User: A leucine on one strand of my target, a Tat pathway signal sequence domain protein from Alphaproteobacteria, sits where a nanobody's CDR1 and CDR2 loops come together.

Target sequence: MRSFARFLPMLAAGLLAISPAVAQQSSFNIELNNLEPVDGGCRLTFVAQNQTGVNLSRTSYDVAVFDDGGAVSDRLILEFGELPGGKTRVVQFLLNRSCTALSRLLLNGAEECTDESGAASRVCMDALAPSSRVPVSFGS

Starting nanobody: QLQLVESGGGLVQAGGSMRLSCAASRNVANFPMGWHRQAPGKQRELVAKIVLTSTDYADSVKGRFTISRDNTKNTVYLQMNSLKVEDTAVYYCAADLYIGGPPYWGQGTQVTVSS

A model of the two together, with the target as the first chain:
């Protein structure tokens, strides 16, 4: 009469510590900050911040510019020059197109990315974090 | 890095003409470009500036000097007409890349106007 097998469930309360690891991600931030109509075209303002931990001696990007019809209308070199770790730099570029004729800017690749020893670095593309404050998309 | 190389300077008689060239190592159409000059014992001064198609000149050269560019050659020019002894200076090409930073400068080219 009556076998009771007692299964005790082991409660493995694994506390998943959901600490979002705020990984301080290394990043090379480039913001398309402003578009300003000027006589004969458009002035673009970019703000770059080197948060990669790599001191860069030469830093530039090949950028494709798309018109409002979605065609590539211009190519430019986005030159930041020497950017030590933690440096923020503001640069401006002029296009011979109306600001309203722009739809998208594409970071097509790094043109130059060298560290302080003069060696090639991949950080300019690997850590790239583009953003836009204006109604023109900016990405890779 | 962007590099600027001036040429075309030399000796010229007053009333003569001369054209300076500034060869850039890459496309400069997207930057404000300018010519500056420094006479002996004087501060460097802006002479002419080009921003896309818009040009501006120092009052002392207005009507005599013309800045232009040929983007297919990555070259900026200064055409100097009706030259005066007062135009004697070292002429520098400049490119503005950074807000609040110094311009990129060429090495300069000497212009000497003799009477």

How do the two meet?

Advisor: That leucine is target L94. Binder CDR1 hydrogen-bonds to its backbone, while CDR3 pairs with the same strand at target V90. Numbering runs sequentially along each chain, with no antibody scheme. All structures and binding outcomes here are computed, and none is measured.

User: What does Y to W at position 98 do?

Advisor: Binder Y98, in CDR3, rests against target F80, R89 and V91. This candidate ranks lower than the starting design. It has no reliable bound arrangement, so contacts cannot explain why the larger ring fares worse here.

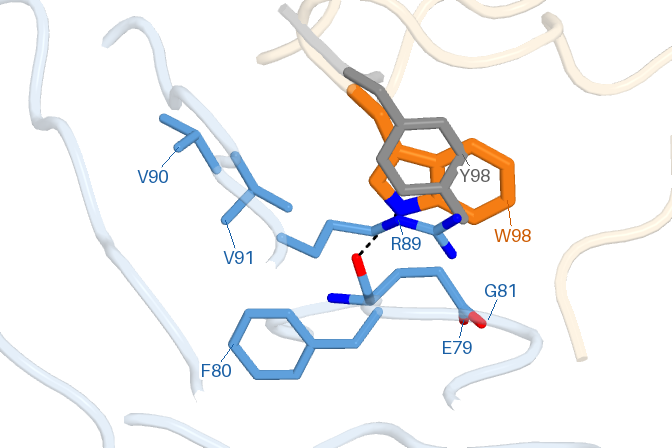
Y to W at position 98 near target F80, R89 and V91, with the old side chain gray, the new one orange and target residues blue. These views use one predicted model apiece and draw its polar contacts as dashes; the text goes by what most predictions agree on, which may be fewer bonds.

User: And I to Q at position 99?

Advisor: Binder I99, also in CDR3, makes the backbone hydrogen bond with target V90 and touches V90 and Q92. The mutation is predicted to weaken binding greatly, and the nanobody's placement becomes uncertain. A flexible, polar glutamine may cover the valine less well.

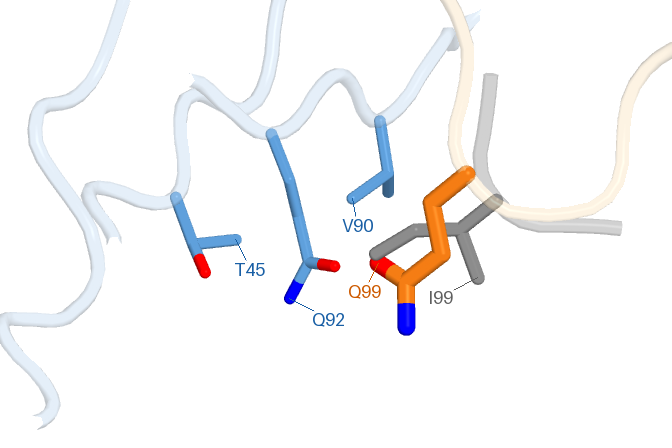
I to Q at position 99, beside target V90 and Q92.

User: What about L to Y at position 52?

Advisor: Binder L52, in CDR2, lies against target L94, L95 and N96. Tyrosine makes a far poorer predicted binder, with no dependable pose. Its long ring may not fit where leucine sits at the end of the strand.

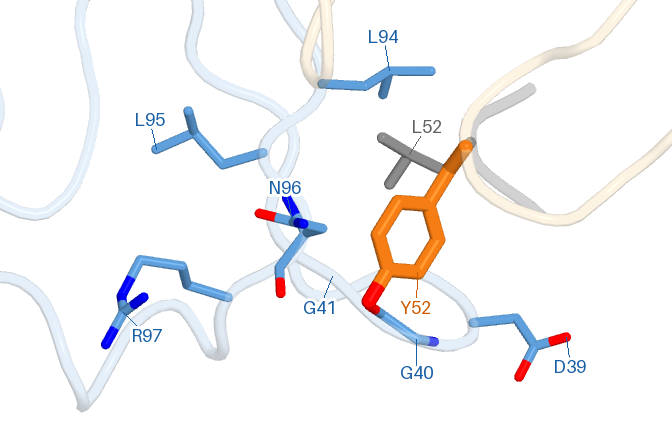
L to Y at position 52, near target L94, L95 and N96.

User: How does P to Y at position 32 fare?

Advisor: Binder P32, in CDR1, touches target L94. The candidate ranks far lower and cannot be placed with confidence. Proline is compact and restricts the backbone, so tyrosine could both loosen the loop and crowd the leucine.

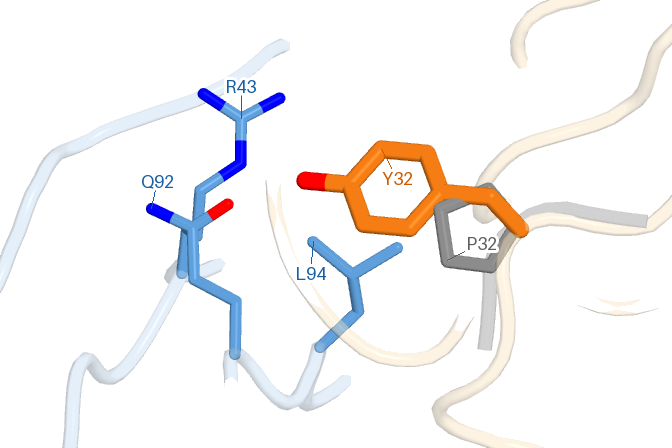
P to Y at position 32, overlaid on the earlier pose near target R43, Q92 and L94.

User: What happens with V to H at position 51?

Advisor: Binder V51, in CDR2, also leans on target L94. Histidine is expected to reduce affinity sharply. No trustworthy complex emerges, but a larger, polar ring is plausibly a poor neighbour for leucine.

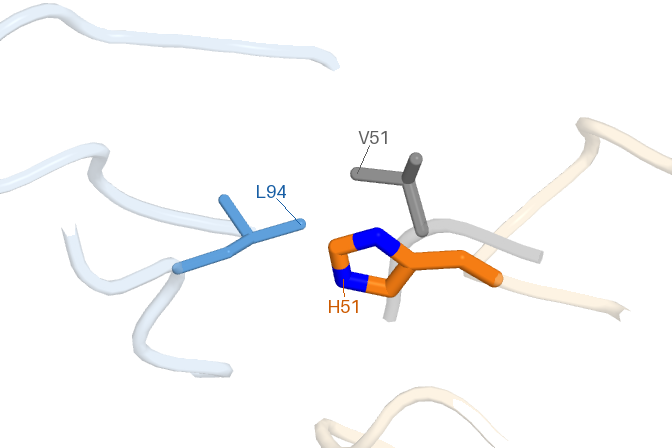
V to H at position 51, beside target L94.

User: And L to N at position 52?

Advisor: This replaces the binder leucine that meets target L94, L95 and N96. The candidate ranks far lower, and its pose is unresolved. Since small asparagine and large tyrosine both lose, leucine's shape and nonpolar surface probably matter together.

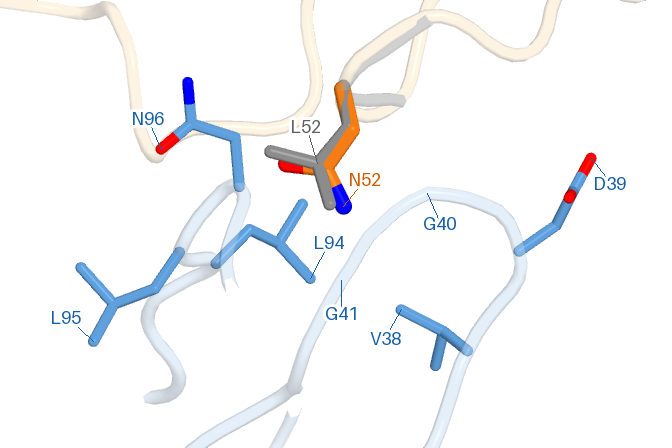
L to N at position 52, overlaid on the earlier pose near target L94, L95 and N96.

User: What about Y to Q at position 98?

Advisor: The binder tyrosine contacts target F80, R89 and V91. Glutamine gives a poorer predicted binder with no settled position on the target. The likely cost is the broad ring face, which suits both nonpolar side chains and arginine.

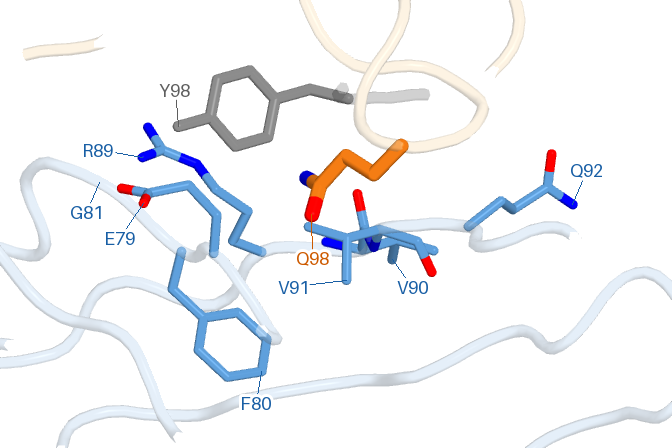
Y to Q at position 98, overlaid on the earlier pose near target F80, R89 and V91.

User: And Y to D at position 98?

Advisor: This removes the same ring from target F80, R89 and V91. Binding is predicted to weaken greatly, and the new contacts are uncertain. Aspartate could in principle pair with R89, but a short, charged group probably suits the nonpolar neighbours badly.

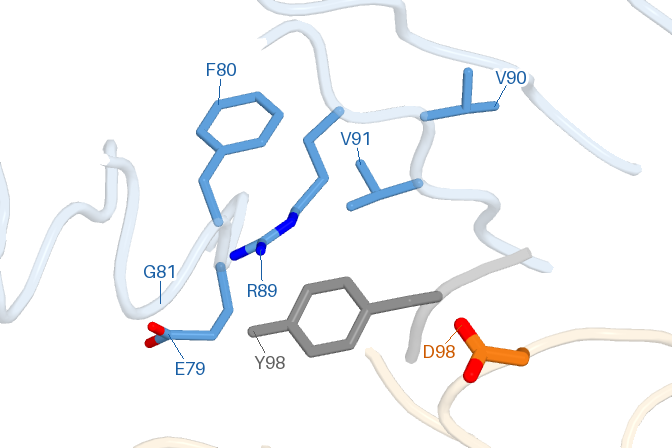
Y to D at position 98, near target E79, F80, R89 and V91.

User: What does N to I at position 30 do?

Advisor: Binder N30, in CDR1, touches target L94, and their backbones share a hydrogen bond. The isoleucine candidate ranks far lower and lacks a convincing pose. A side chain that branches next to the backbone and has no polar tip may fit poorly here.

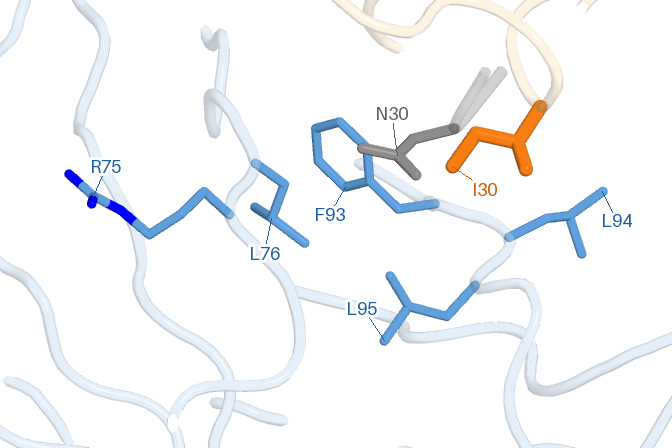
N to I at position 30, near target L76, F93, L94 and L95.

User: How about R to N at position 26?

Advisor: Binder R26, in CDR1, forms salt bridges with target E79 and E112. The mutation is expected to reduce affinity greatly. The bound geometry is unclear, though short, neutral asparagine cannot replace those charge pairs, which is the probable cause. The starting sequence remains the best design so far.

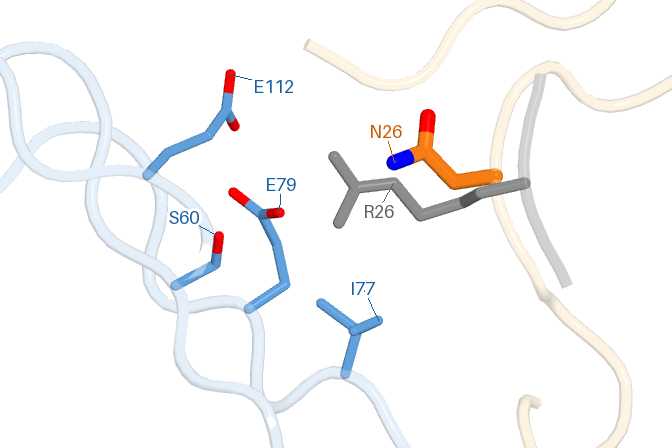
R to N at position 26, overlaid on the earlier pose near target E79 and E112.

User: And N to Y at position 30?

Advisor: This replaces the binder asparagine lying along target L94. The candidate ranks higher and becomes the best design so far. Y30 keeps the backbone bond to L94, fits against target D74, L76, F93 and L95, and hydrogen-bonds to D74. The ring probably helps by spanning nonpolar residues on two strands while offering a hydroxyl to the acid. Elsewhere, binder Q1 gains a backbone hydrogen bond to target E112, binder R26 reaches target I77, and binder L52 loses touch with target L95.

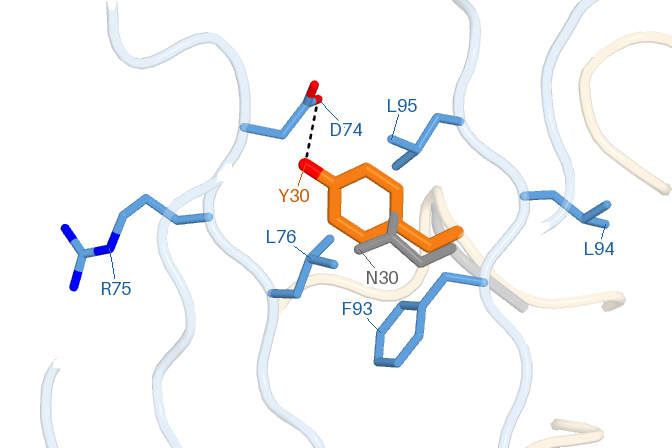
N to Y at position 30, near target D74, L76, F93 and L95.

User: With Y30 carried forward, what does Y to N at position 98 do?

Advisor: Binder Y98 still sits against target F80, R89 and V91. Asparagine makes a far poorer predicted binder, whose placement is unreliable. As with glutamine and aspartate, the missing aromatic surface is the likely reason.

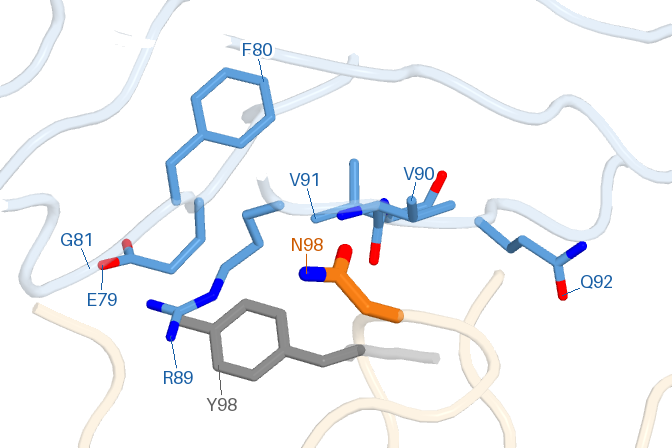
Y to N at position 98, overlaid on the earlier pose near target F80, R89 and V91.

User: And Y to W at position 98 in the Y30 design?

Advisor: Again the outgoing tyrosine touches target F80, R89 and V91. Here the mutation is predicted to strengthen binding, and it is kept. W98 contacts target F80, G81 and R89 and hydrogen-bonds to the backbone of E79, presumably through its ring NH, which may explain the gain. The V91 contact goes, as does the one between binder L52 and target N96.

The same mutation ranks lower in the starting design, so its effect depends on position 30. Perhaps Y30 steadies the complex enough for the larger ring to settle.

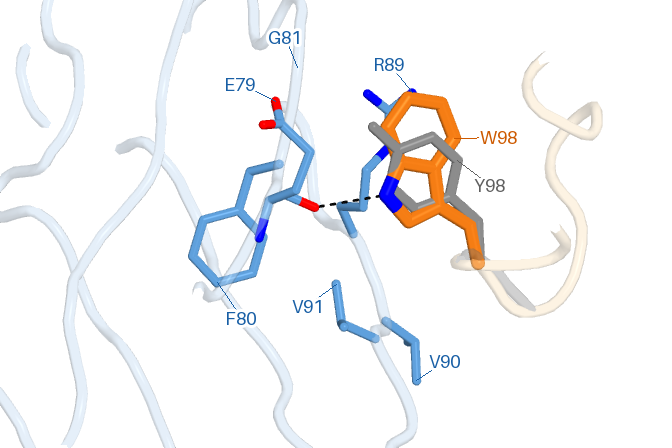
Y to W at position 98, near target E79, F80, G81 and R89.

User: What about I to Y at position 99?

Advisor: Binder I99 lies over target V90 and Q92, with its backbone bonded to V90. Tyrosine is expected to enhance affinity, and it joins Y30 and W98 in the best design so far. It keeps the same partners and bond, while binder Q1 now touches target E79 and binder L52 regains target N96. The local contacts do not explain the gain, though a ring may cover the strand more fully than isoleucine or glutamine.

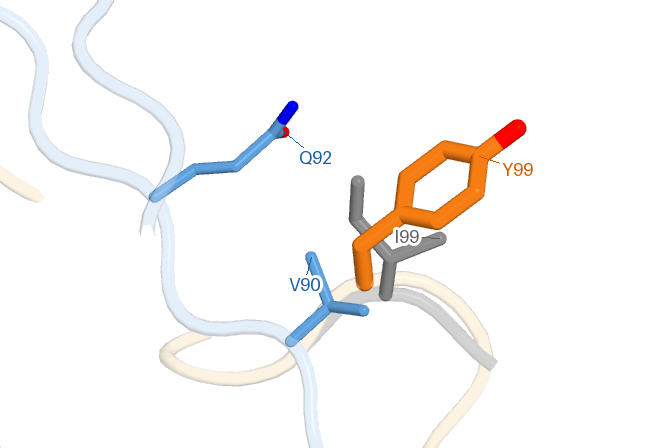
I to Y at position 99, beside target V90 and Q92.

User: How does F to I at position 31 fare?

Advisor: Binder F31, in CDR1, rests on target F93. This candidate ranks lower than the best design so far. I31 still touches F93, but other contacts shift. Binder Y30 and V51 gain contact with target L94, and binder L52 with L95, while binder P32 leaves L94 and binder Y104 no longer rests against target E79. Two aromatic rings may simply fit together better, and F31 stays.

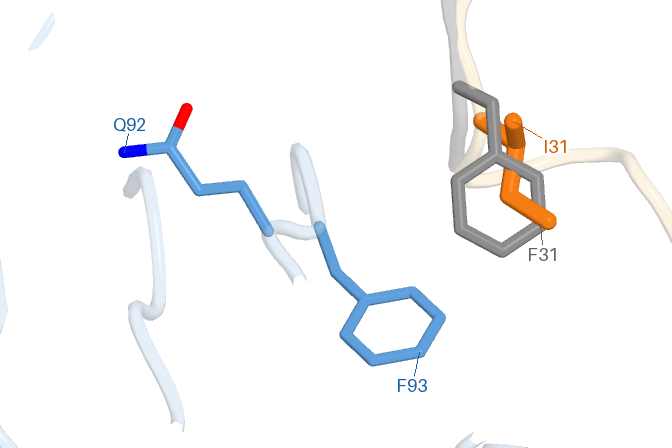
F to I at position 31, beside target Q92 and F93.

User: And Y to V at position 30?

Advisor: Binder Y30 contacts target D74, L76, F93 and L95, with hydrogen bonds to D74 and the L94 backbone. Valine is predicted to weaken binding greatly, so Y30 stays. V30 retains L76, F93 and the backbone bond but loses D74 and L95. Target E79 also loses its contact with binder Q1 and its hydrogen bonds with binder L2 and Y104. Together with the isoleucine result, this suggests that nonpolar surface is not enough without tyrosine's reach and polar tip.

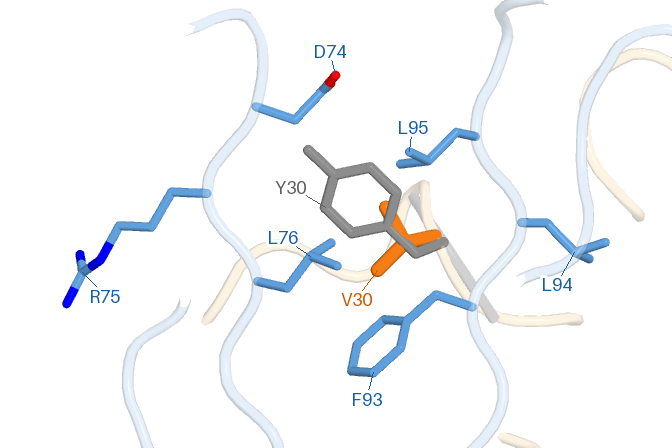
Y to V at position 30, near target D74, L76, F93 and L95.

User: What does R to I at position 26 do?

Advisor: Binder R26 now lies against target I77 and forms a salt bridge with E79. The candidate is a poorer predicted binder and is set aside. I26 makes no lasting contact with the target. Binder Q1 and L97 also come away from target E79, and binder L2 trades its hydrogen bond to E79 for simple contact. As with asparagine, losing a long, positive side chain is the likely cost.

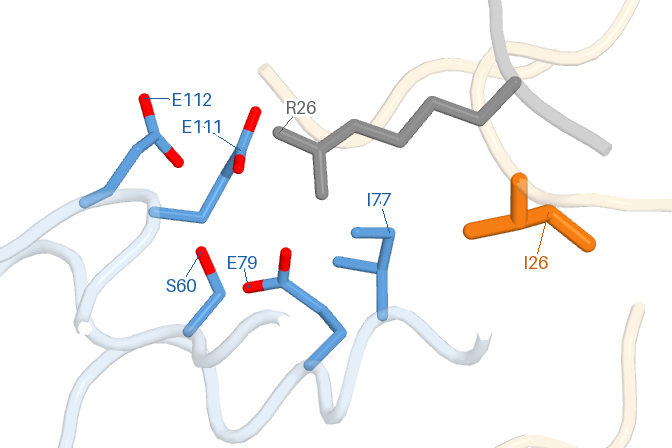
R to I at position 26, near target I77, E79 and E112.

User: What about L to H at position 52?

Advisor: In the best design so far, binder L52 touches target N96. Histidine ranks far lower and leaves the bound arrangement in doubt. That modest contact does not explain so large a drop, although histidine, like tyrosine and asparagine, is more polar than leucine and differently shaped.

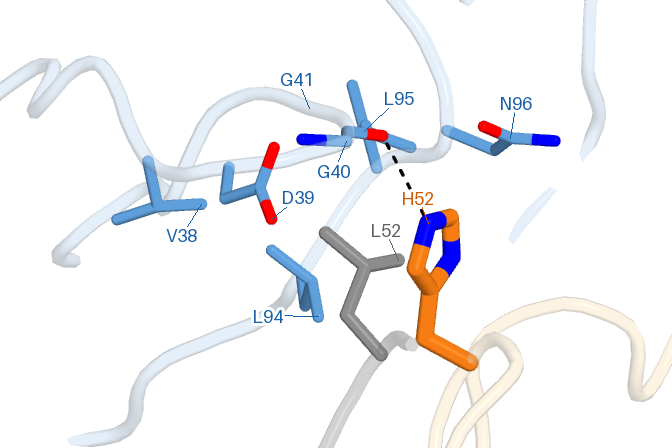
L to H at position 52, near target L94, L95 and N96.

User: Which design is best overall?

Advisor: It combines N to Y at position 30, Y to W at position 98 and I to Y at position 99. It ranks far higher than the start and its interface is predicted with confidence, though whether it really binds is unknown.

Final nanobody: QLQLVESGGGLVQAGGSMRLSCAASRNVAYFPMGWHRQAPGKQRELVAKIVLTSTDYADSVKGRFTISRDNTKNTVYLQMNSLKVEDTAVYYCAADLWYGGPPYWGQGTQVTVSS

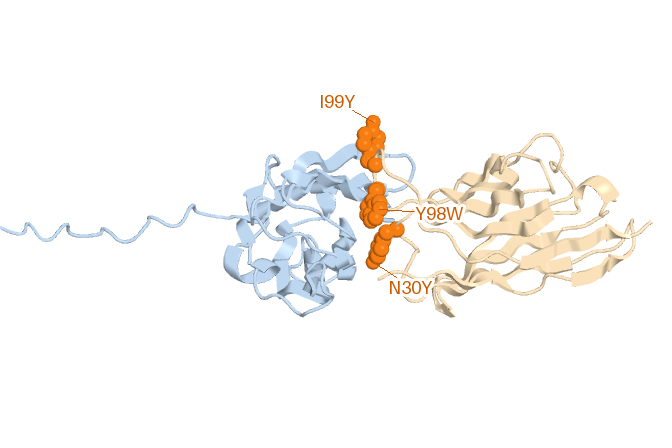
The whole final complex, with the target pale blue, the binder pale orange and side chains that differ from the start as orange spheres.

User: What does this target want from a binder?

Advisor: The predictions favor backbone pairing along one target strand, with binder positions 30, 97 and 99 bonded to target L94, Q92 and V90, and aromatic side chains around that pairing. Tyrosine at 30 covers target L76, F93 and L95 and reaches D74, phenylalanine at 31 meets target F93, and tyrosine at 99 lies over target V90 and Q92. Position 98 needs a ring against target F80 and R89, with tryptophan preferred only once Y30 is present.

They also favor arginine at 26 for target E79, a residue that shares hydrogen bonds with binder L2, W98 and Y104. Leucine is the preferred residue at 52, and P32 and V51 are worth keeping, though each is compared with just one alternative.

The predictions argue against branched aliphatic residues at 30 and 31, neutral replacements at 26, polar side chains without a ring at 98 and 99, and more polar ones at 52. A mutation that ranks lower in one design can still merit another look after the interface changes elsewhere.